Client: The target is an SgcJ/EcaC family oxidoreductase from Phyllobacteriaceae.

Target sequence: MATAVQRFVQDPSFEQQAAVRALVKAMQDAFNAKDAAALARNLGEDATWTNAIGLRARGRREIERLARTMMIRNARSFARYDIVDVIAVRPDVCVVNLLQVPTDRDGNEIEEITAAPSYVIAREYDGWKIVAGQNTLVASPEGA

Starting binder: EDEDEDEDDDFGAAGAAGDDNLDDIDLELVMKAIPGALKAWKAQKDPKLARRIANYIIQAAIFHGILTAKQARKLDTKEEIEAWLNLLLEKLQ

Backbone model:
Amino acid sequence: MATAVQRFVQDPSFEQQAAVRALVKAMQDAFNAKDAAALARNLGEDATWTNAIGLRARGRREIERLARTMMIRNARSFARYDIVDVIAVRPDVCVVNLLQVPTDRDGNEIEEITAAPSYVIAREYDGWKIVAGQNTLVASPEGA
Amino acid sequence: EDEDEDEDDDFGAAGAAGDDNLDDIDLELVMKAIPGALKAWKAQKDPKLARRIANYIIQAAIFHGILTAKQARKLDTKEEIEAWLNLLLEKLQ
């Protein structure tokens, strides 16, 4: 029951909230369509991505290539991306914490491993882009 | 001709040819996960997590050119994946 002290958390602006929703939806749609090129269009040129076992791709082109490799294995896996937090670090930089909730093709939740990625997004001259991202698998606590 | 713009499942050159700096470190980190994945797979304590980890190892293998997209699509059953993980572990030691 601690009250949070908001040192760097600001209320996200309307522009920031809209950008976050659009980017998360674009990433979700690209994942569900298995469209690595669409996914990569949301990235900054020098973005980095670290997947859940620590493989890191650097640059939009390498991240697209990494995404294509996963899409070979997850062609029948779908997800709903739920926004958990939006942290307005600066007017042109947000951190977005998400859940990737596994679903079937029709969007119904299924009993599979949830992931919890974070994105750092920044406003660039041609729109808001993901400039860094990292994923984490949500492990069952009972097996700990 | 020789066109084939298409290997829709084959990304450009296999792996990051000619690039051996941070990619080498990333491969080593990923491959160290193989023994744990095999243990989780064998114990059947959390088979969904074990399969998810195996898929990331397969992803890394494709990304670094160890496995082609066509080969990766054939790794489907638990037995096929386990056999492949054991073979990969042998080759890296």

Consultant: All structures and binding outcomes here are computer predictions, not measurements.

Client: Binder A33, in helix 1, has no steady contact with the target. Could A33V give the binder a tighter hold?

Consultant: Yes, a tighter hold is predicted, and this variant becomes the reference, the design to beat. V33 grazes target I53, while binder L49 loses target I113. The larger nonpolar side chain probably helps cover the exposed isoleucine.

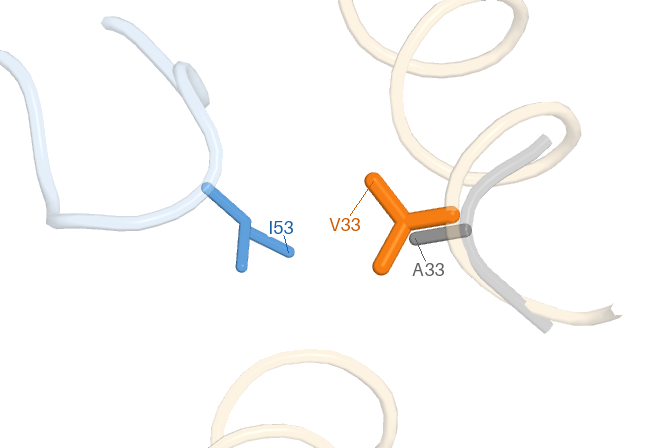
Binder mutation A33V beside target I53, with the old side chain gray, the new one orange and target residues blue, as in all close-ups. In every panel, a dashed line is a polar contact in that particular model; the text counts only contacts that most of the models share.

Client: Binder I58, in helix 2, rests against target R73. Might the I58E variant be expected to bind more poorly?

Consultant: No, binding should be similar, so the reference stays. E58 keeps that contact and adds a salt bridge, but binder N55 loses its hydrogen bond to the same arginine. The gains and losses may cancel.

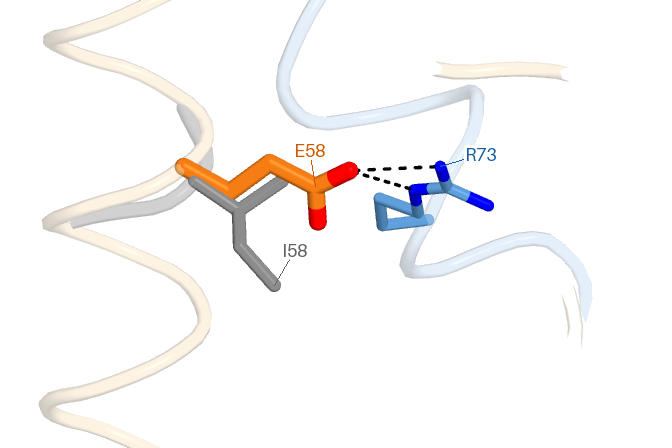
Binder mutation I58E with target R73.

Client: How does I58K, replacing that same isoleucine against target R73, compare with the reference in affinity?

Consultant: It is predicted to fall far short, with no reliable binding arrangement. Since glutamate is tolerated here, repulsion between lysine and the target arginine is a likely cause.

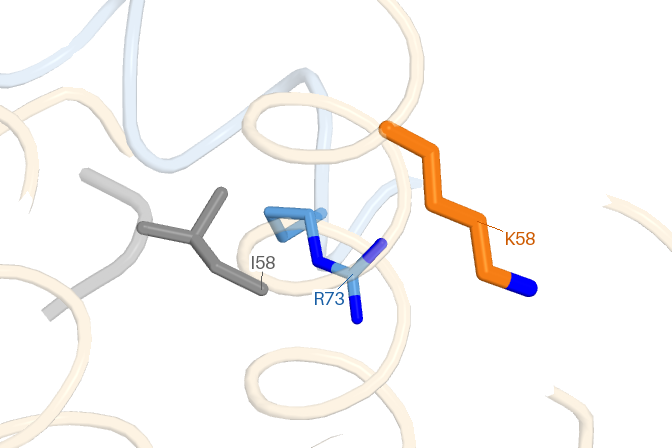
The I58K variant laid onto the reference pose, with target R73.

Client: Binder K45, in a loop, grazes target G143 and A144. In helix 2, Y56 lies against target N51, A52, I53, M70 and L137, and I58 against target R73. Could K45T, Y56W and I58Q together tighten the hold?

Consultant: No, the predicted hold is far looser, and the binder cannot be placed with confidence. Tryptophan may be too bulky for the tyrosine's site, but no single mutation can be blamed.

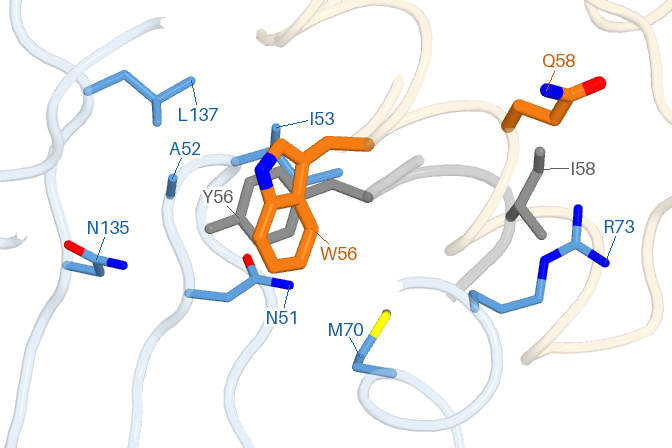
Binder mutations Y56W and I58Q with target N51, A52, I53, M70, R73, N135 and L137.

Client: Binder V30 in helix 1 and I57 in helix 2 both brush target I53. Might a variant with V30M and I57K bind more poorly?

Consultant: Yes, poorer binding is expected. M30 has no steady contact, K57 still only brushes target I53, and binder Y56 loses target M70. A charge beside that nonpolar patch may be unfavorable, though the two effects cannot be separated.

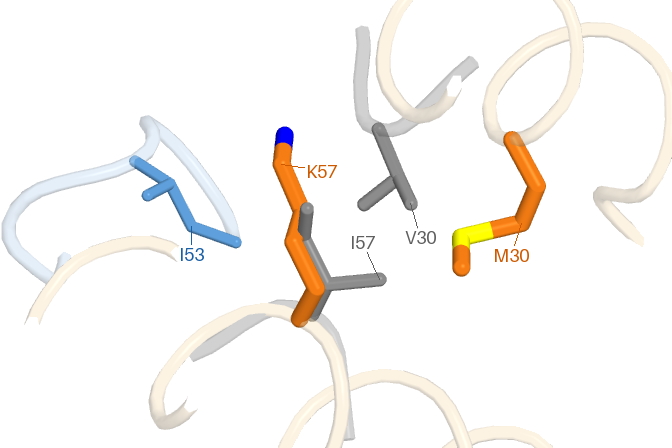
Binder mutations I57K and V30M with target I53.

Client: Binder Y56 contacts target N51, A52, I53, M70 and L137. How does Y56F alone compare with the reference?

Consultant: Its predicted affinity falls far below, and no dependable complex emerges. Only the hydroxyl is removed, so that group seems important, perhaps for polar contacts near target N51 or N135. The reference shows no hydrogen bond from it, however, so the contacts leave this unexplained.

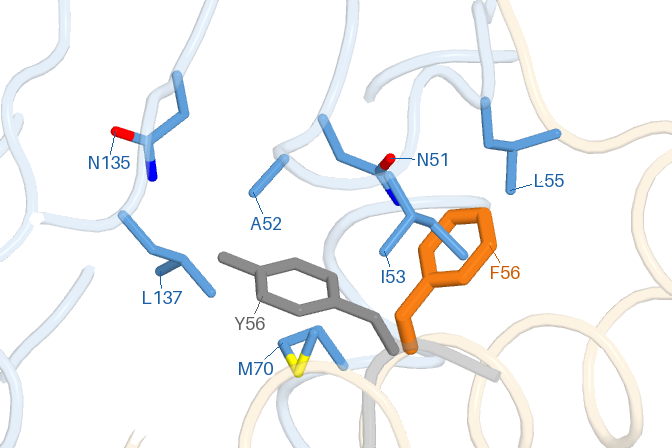
The Y56F variant laid onto the reference pose, with target N51, A52, I53, L55, M70, N135 and L137.

Client: Binder A69, in helix 3, sits against target I72. Could A69R give a tighter hold?

Consultant: No, a much looser hold is predicted, with no settled position on the target. The arginine would lie near target R68 and R73, so charge repulsion is plausible.

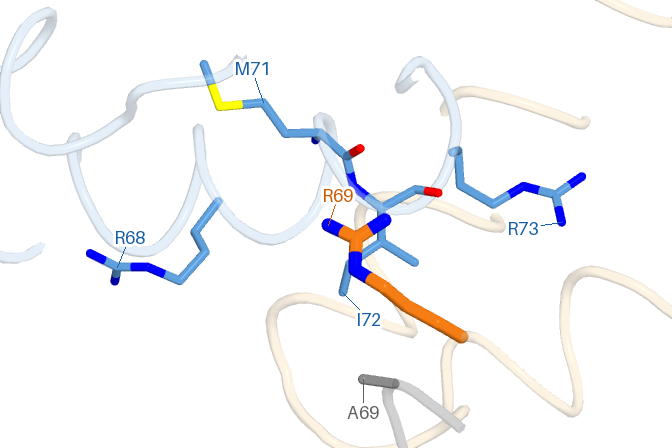
The A69R variant laid onto the reference pose, with target R68, M71, I72 and R73.

Client: In binder helix 2, L49 touches target L137 and A139, while F63 touches target R65, L66 and T69 and makes a backbone hydrogen bond to R65. The binder's own R73, in helix 3, grazes target I72. Might L49I, F63L and R73A together weaken binding?

Consultant: Yes, weaker binding is expected. The binder shifts, with I49 now against target I113 and A139, and A73 out of steady contact. L63 reaches only target E62 and L66, without the hydrogen bond. Losing the broad aromatic ring may be costly, but that mutation is not isolated.

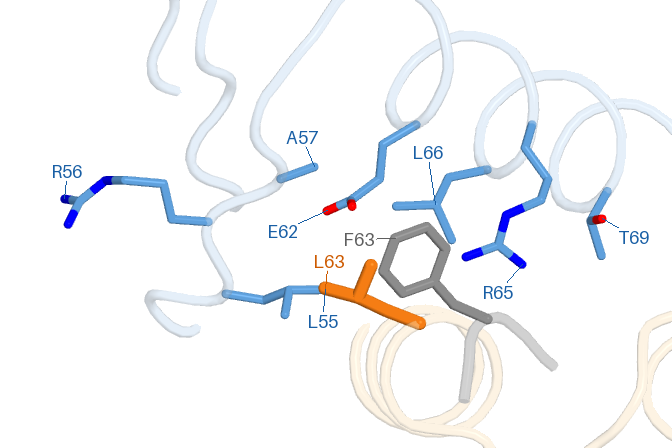
Binder mutation F63L with target L55, R56, A57, E62, R65, L66 and T69.

Client: Returning to binder A69, against target I72, how does A69Q compare in affinity?

Consultant: It is predicted to match the reference closely and is not kept. Q69 retains target I72, although binder I62 loses it. A longer neutral side chain evidently fits, suggesting that arginine's problem is more charge than size.

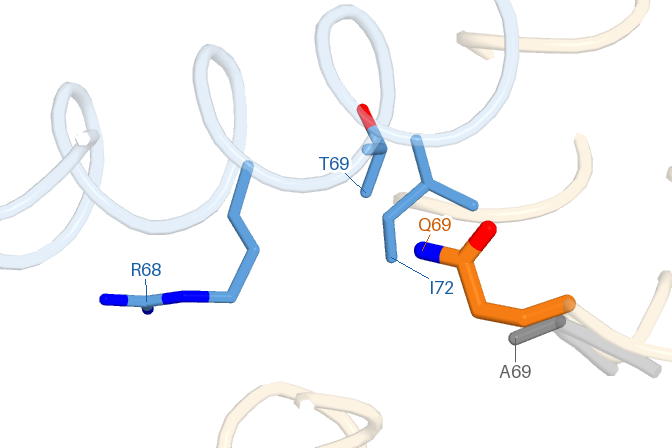
Binder mutation A69Q with target R68, T69 and I72.

Client: Binder D46, in the loop before helix 2, lightly touches target I113, S140 and G143. Could D46N tighten the hold?

Consultant: Yes, the modelled hold is tighter, making this the new reference. The binder shifts, and N46 brushes just target I113 and S140. No new contact explains the gain, though removing a negative charge may help near target E111 and E112.

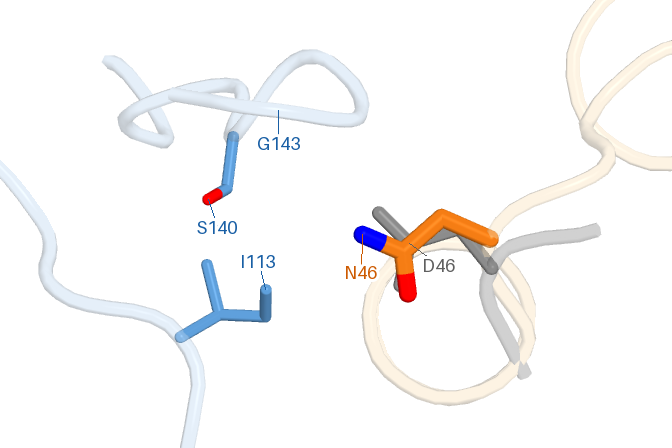
Binder mutation D46N with target I113, S140 and G143.

Client: Binder A60, in helix 2, grazes target L55. F63 lies against target L55, R65, L66 and T69, with its backbone bond to R65. Might A60N with F63I bind more poorly?

Consultant: Yes, poorer binding is expected. N60 meets target L55 and hydrogen bonds to target N51, but I63 gives up L55 and the backbone bond. The binder moves, and its N55 and A72 lose hydrogen bonds to target R73. The ring may again be missed, though N60 could share the blame.

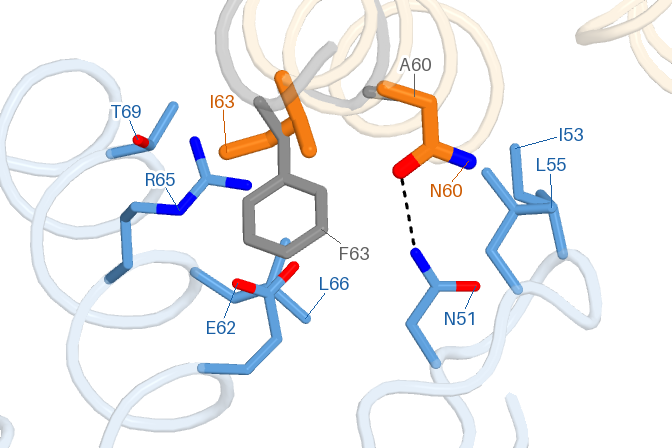
Binder mutations F63I and A60N with target N51, I53, L55, E62, R65, L66 and T69.

Client: Binder I62, in helix 2, contacts target T69 and I72. How does I62M compare with the reference?

Consultant: It outperforms it in predicted affinity and takes its place. The binder adjusts its position, and M62 keeps both contacts while adding target R73. Long, flexible and uncharged, methionine probably fits better along this target helix.

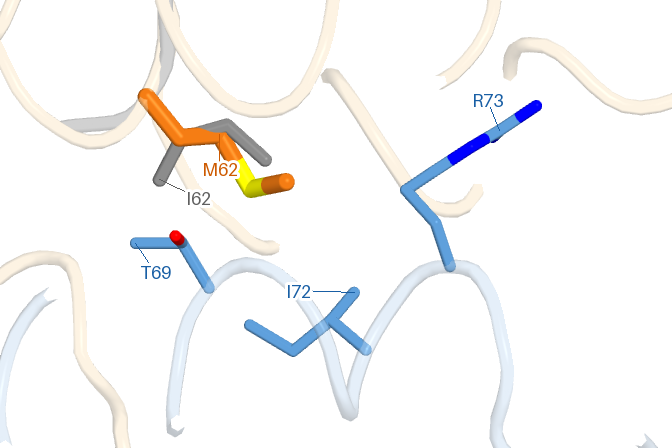
Binder mutation I62M with target T69, I72 and R73.

Client: In binder helix 2, A60 brushes target I53 and L55, and H64 brushes L55. Could A60F with H64Y give a tighter hold?

Consultant: No, a looser hold is predicted. Both rings settle against target L55, but binder V33 loses target I53. The added bulk may crowd this patch.

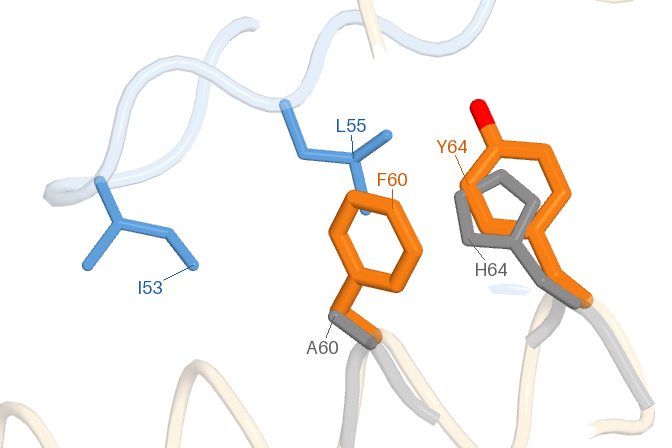
Binder mutations A60F and H64Y with target I53 and L55.

Client: Binder M62 spans target T69, I72 and R73. Might M62R be expected to bind more poorly?

Consultant: Yes, far poorer binding is expected, without any credible docked arrangement. As at binder positions 58 and 69, a positive charge near target R73 is the likely trouble.

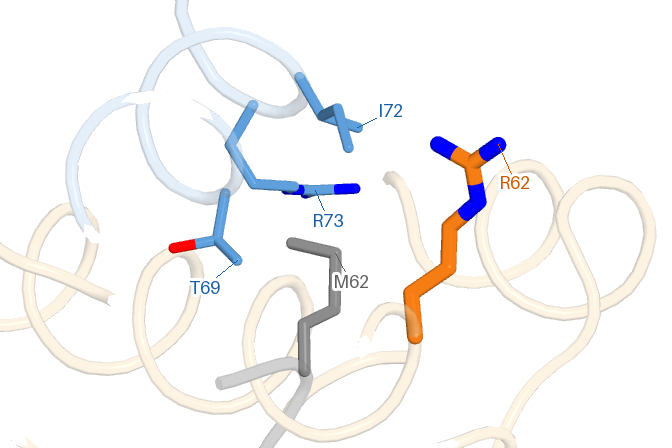
The M62R variant laid onto the reference pose, with target T69, I72 and R73.

Client: Binder D24, in the loop before helix 1, makes no lasting target contact. How does D24S compare?

Consultant: Its predicted affinity is close to that of the reference, which stays. S24 grazes target R58 and binder N46 gains target G143, while binder V33 loses target I53, G54 and L55. Position 24 seems too peripheral to matter much.

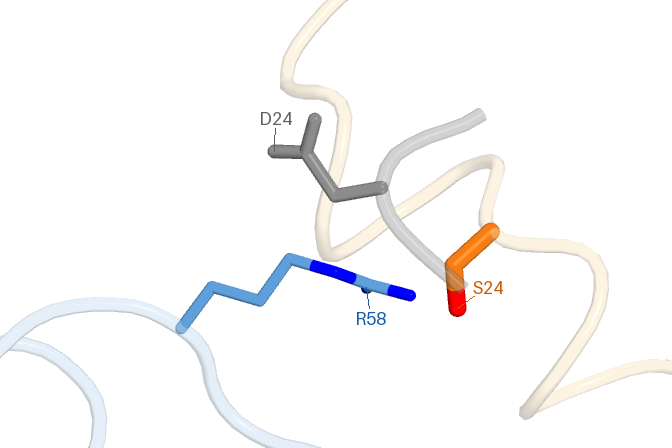
Binder mutation D24S with target R58, the old binder laid onto the new pose.

Client: In the reference, binder V33 covers target I53, G54 and L55. Could V33L tighten the hold?

Consultant: No, the predicted hold stays similar, so valine remains. L33 keeps target G54 and L55 but loses I53. Either branched nonpolar side chain seems adequate.

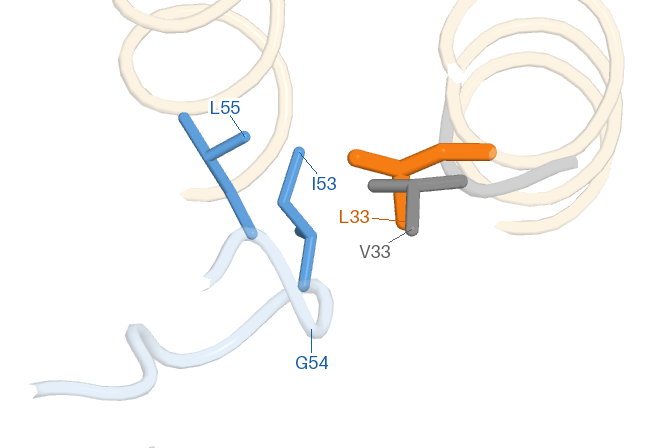
Binder mutation V33L with target I53, G54 and L55.

Client: Binder D19, in the opening loop, and G36 and A40, in helix 1, have no steady target contacts. Might D19S, G36P and A40R together weaken binding?

Consultant: No, this variant should bind better, and it becomes the reference. R40 just reaches target A52 and I53, S19 and P36 make no steady contact, and binder L49 loses target I113. Arginine's reach may help, but these slight contacts cannot assign the credit.

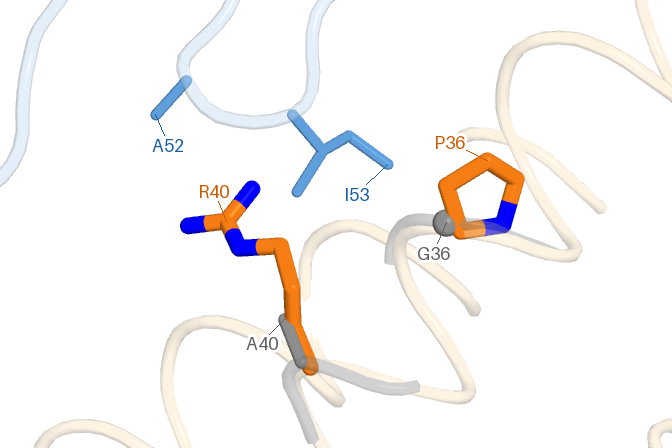
Binder mutations A40R and G36P with target A52 and I53.

Client: Binder H64 now rests on target L55, while E82, in helix 4, has no steady target contact. How does H64Y with E82D compare?

Consultant: It outperforms the reference in predicted affinity and is kept. Y64 stays on target L55, and D82 makes no steady contact. Binder R40 gains a hydrogen bond to the backbone of target A52, and binder F63 gains target E62. Tyrosine may cover the leucine better, although E82D could contribute. This also points to F60, or the two rings together, as the earlier problem.

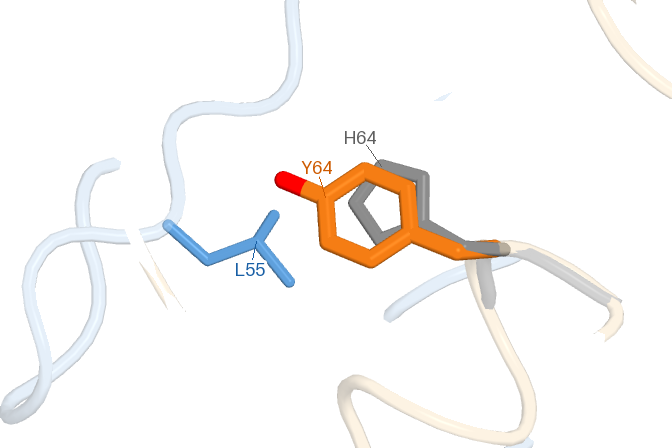
Binder mutation H64Y with target L55.

Client: Which design is best overall?

Consultant: That last variant, which is predicted to bind far better than the starting binder, with a confidently modelled interface. It carries D19S, A33V, G36P, A40R, D46N, I62M, H64Y and E82D.

Final binder: EDEDEDEDDDFGAAGAAGSDNLDDIDLELVMKVIPPALKRWKAQKNPKLARRIANYIIQAAMFYGILTAKQARKLDTKEEIDAWLNLLLEKLQ

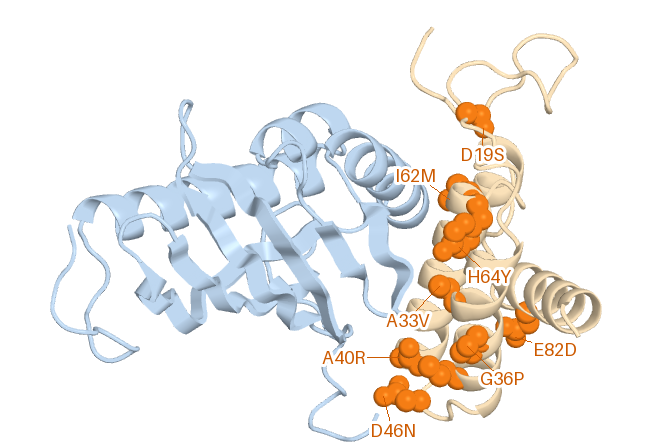
The whole final complex, with the target pale blue, the binder pale orange and side chains that differ from the start as orange spheres.

Client: What does this target want from a binder?

Consultant: The predictions favor an interface carried by binder helix 2. Tyrosine at 56 lies against target N51, A52, I53 and L137, and even phenylalanine is a poor substitute. Phenylalanine at 63 spans target L55, E62, R65 and L66; both variants replacing it fare worse, though each has other mutations. Methionine suits 62, lying with binder Q59 along the target helix that bears T69 and R73.

Target R73 takes hydrogen bonds from binder N55 and the backbones of binder A72 and L75. Beside it, binder position 58 accepts isoleucine or glutamate. Binder K48 and R52 bond to the backbones of target E111 and I113, and neutral asparagine is favored over aspartate at binder position 46.

Around target I53 and L55, the predictions favor valine or leucine at binder position 33 and, less certainly, arginine at 40, tyrosine at 64 and a small residue at 60. Above all, they favor avoiding new positive charges at binder positions 58, 62 and 69, near target R73.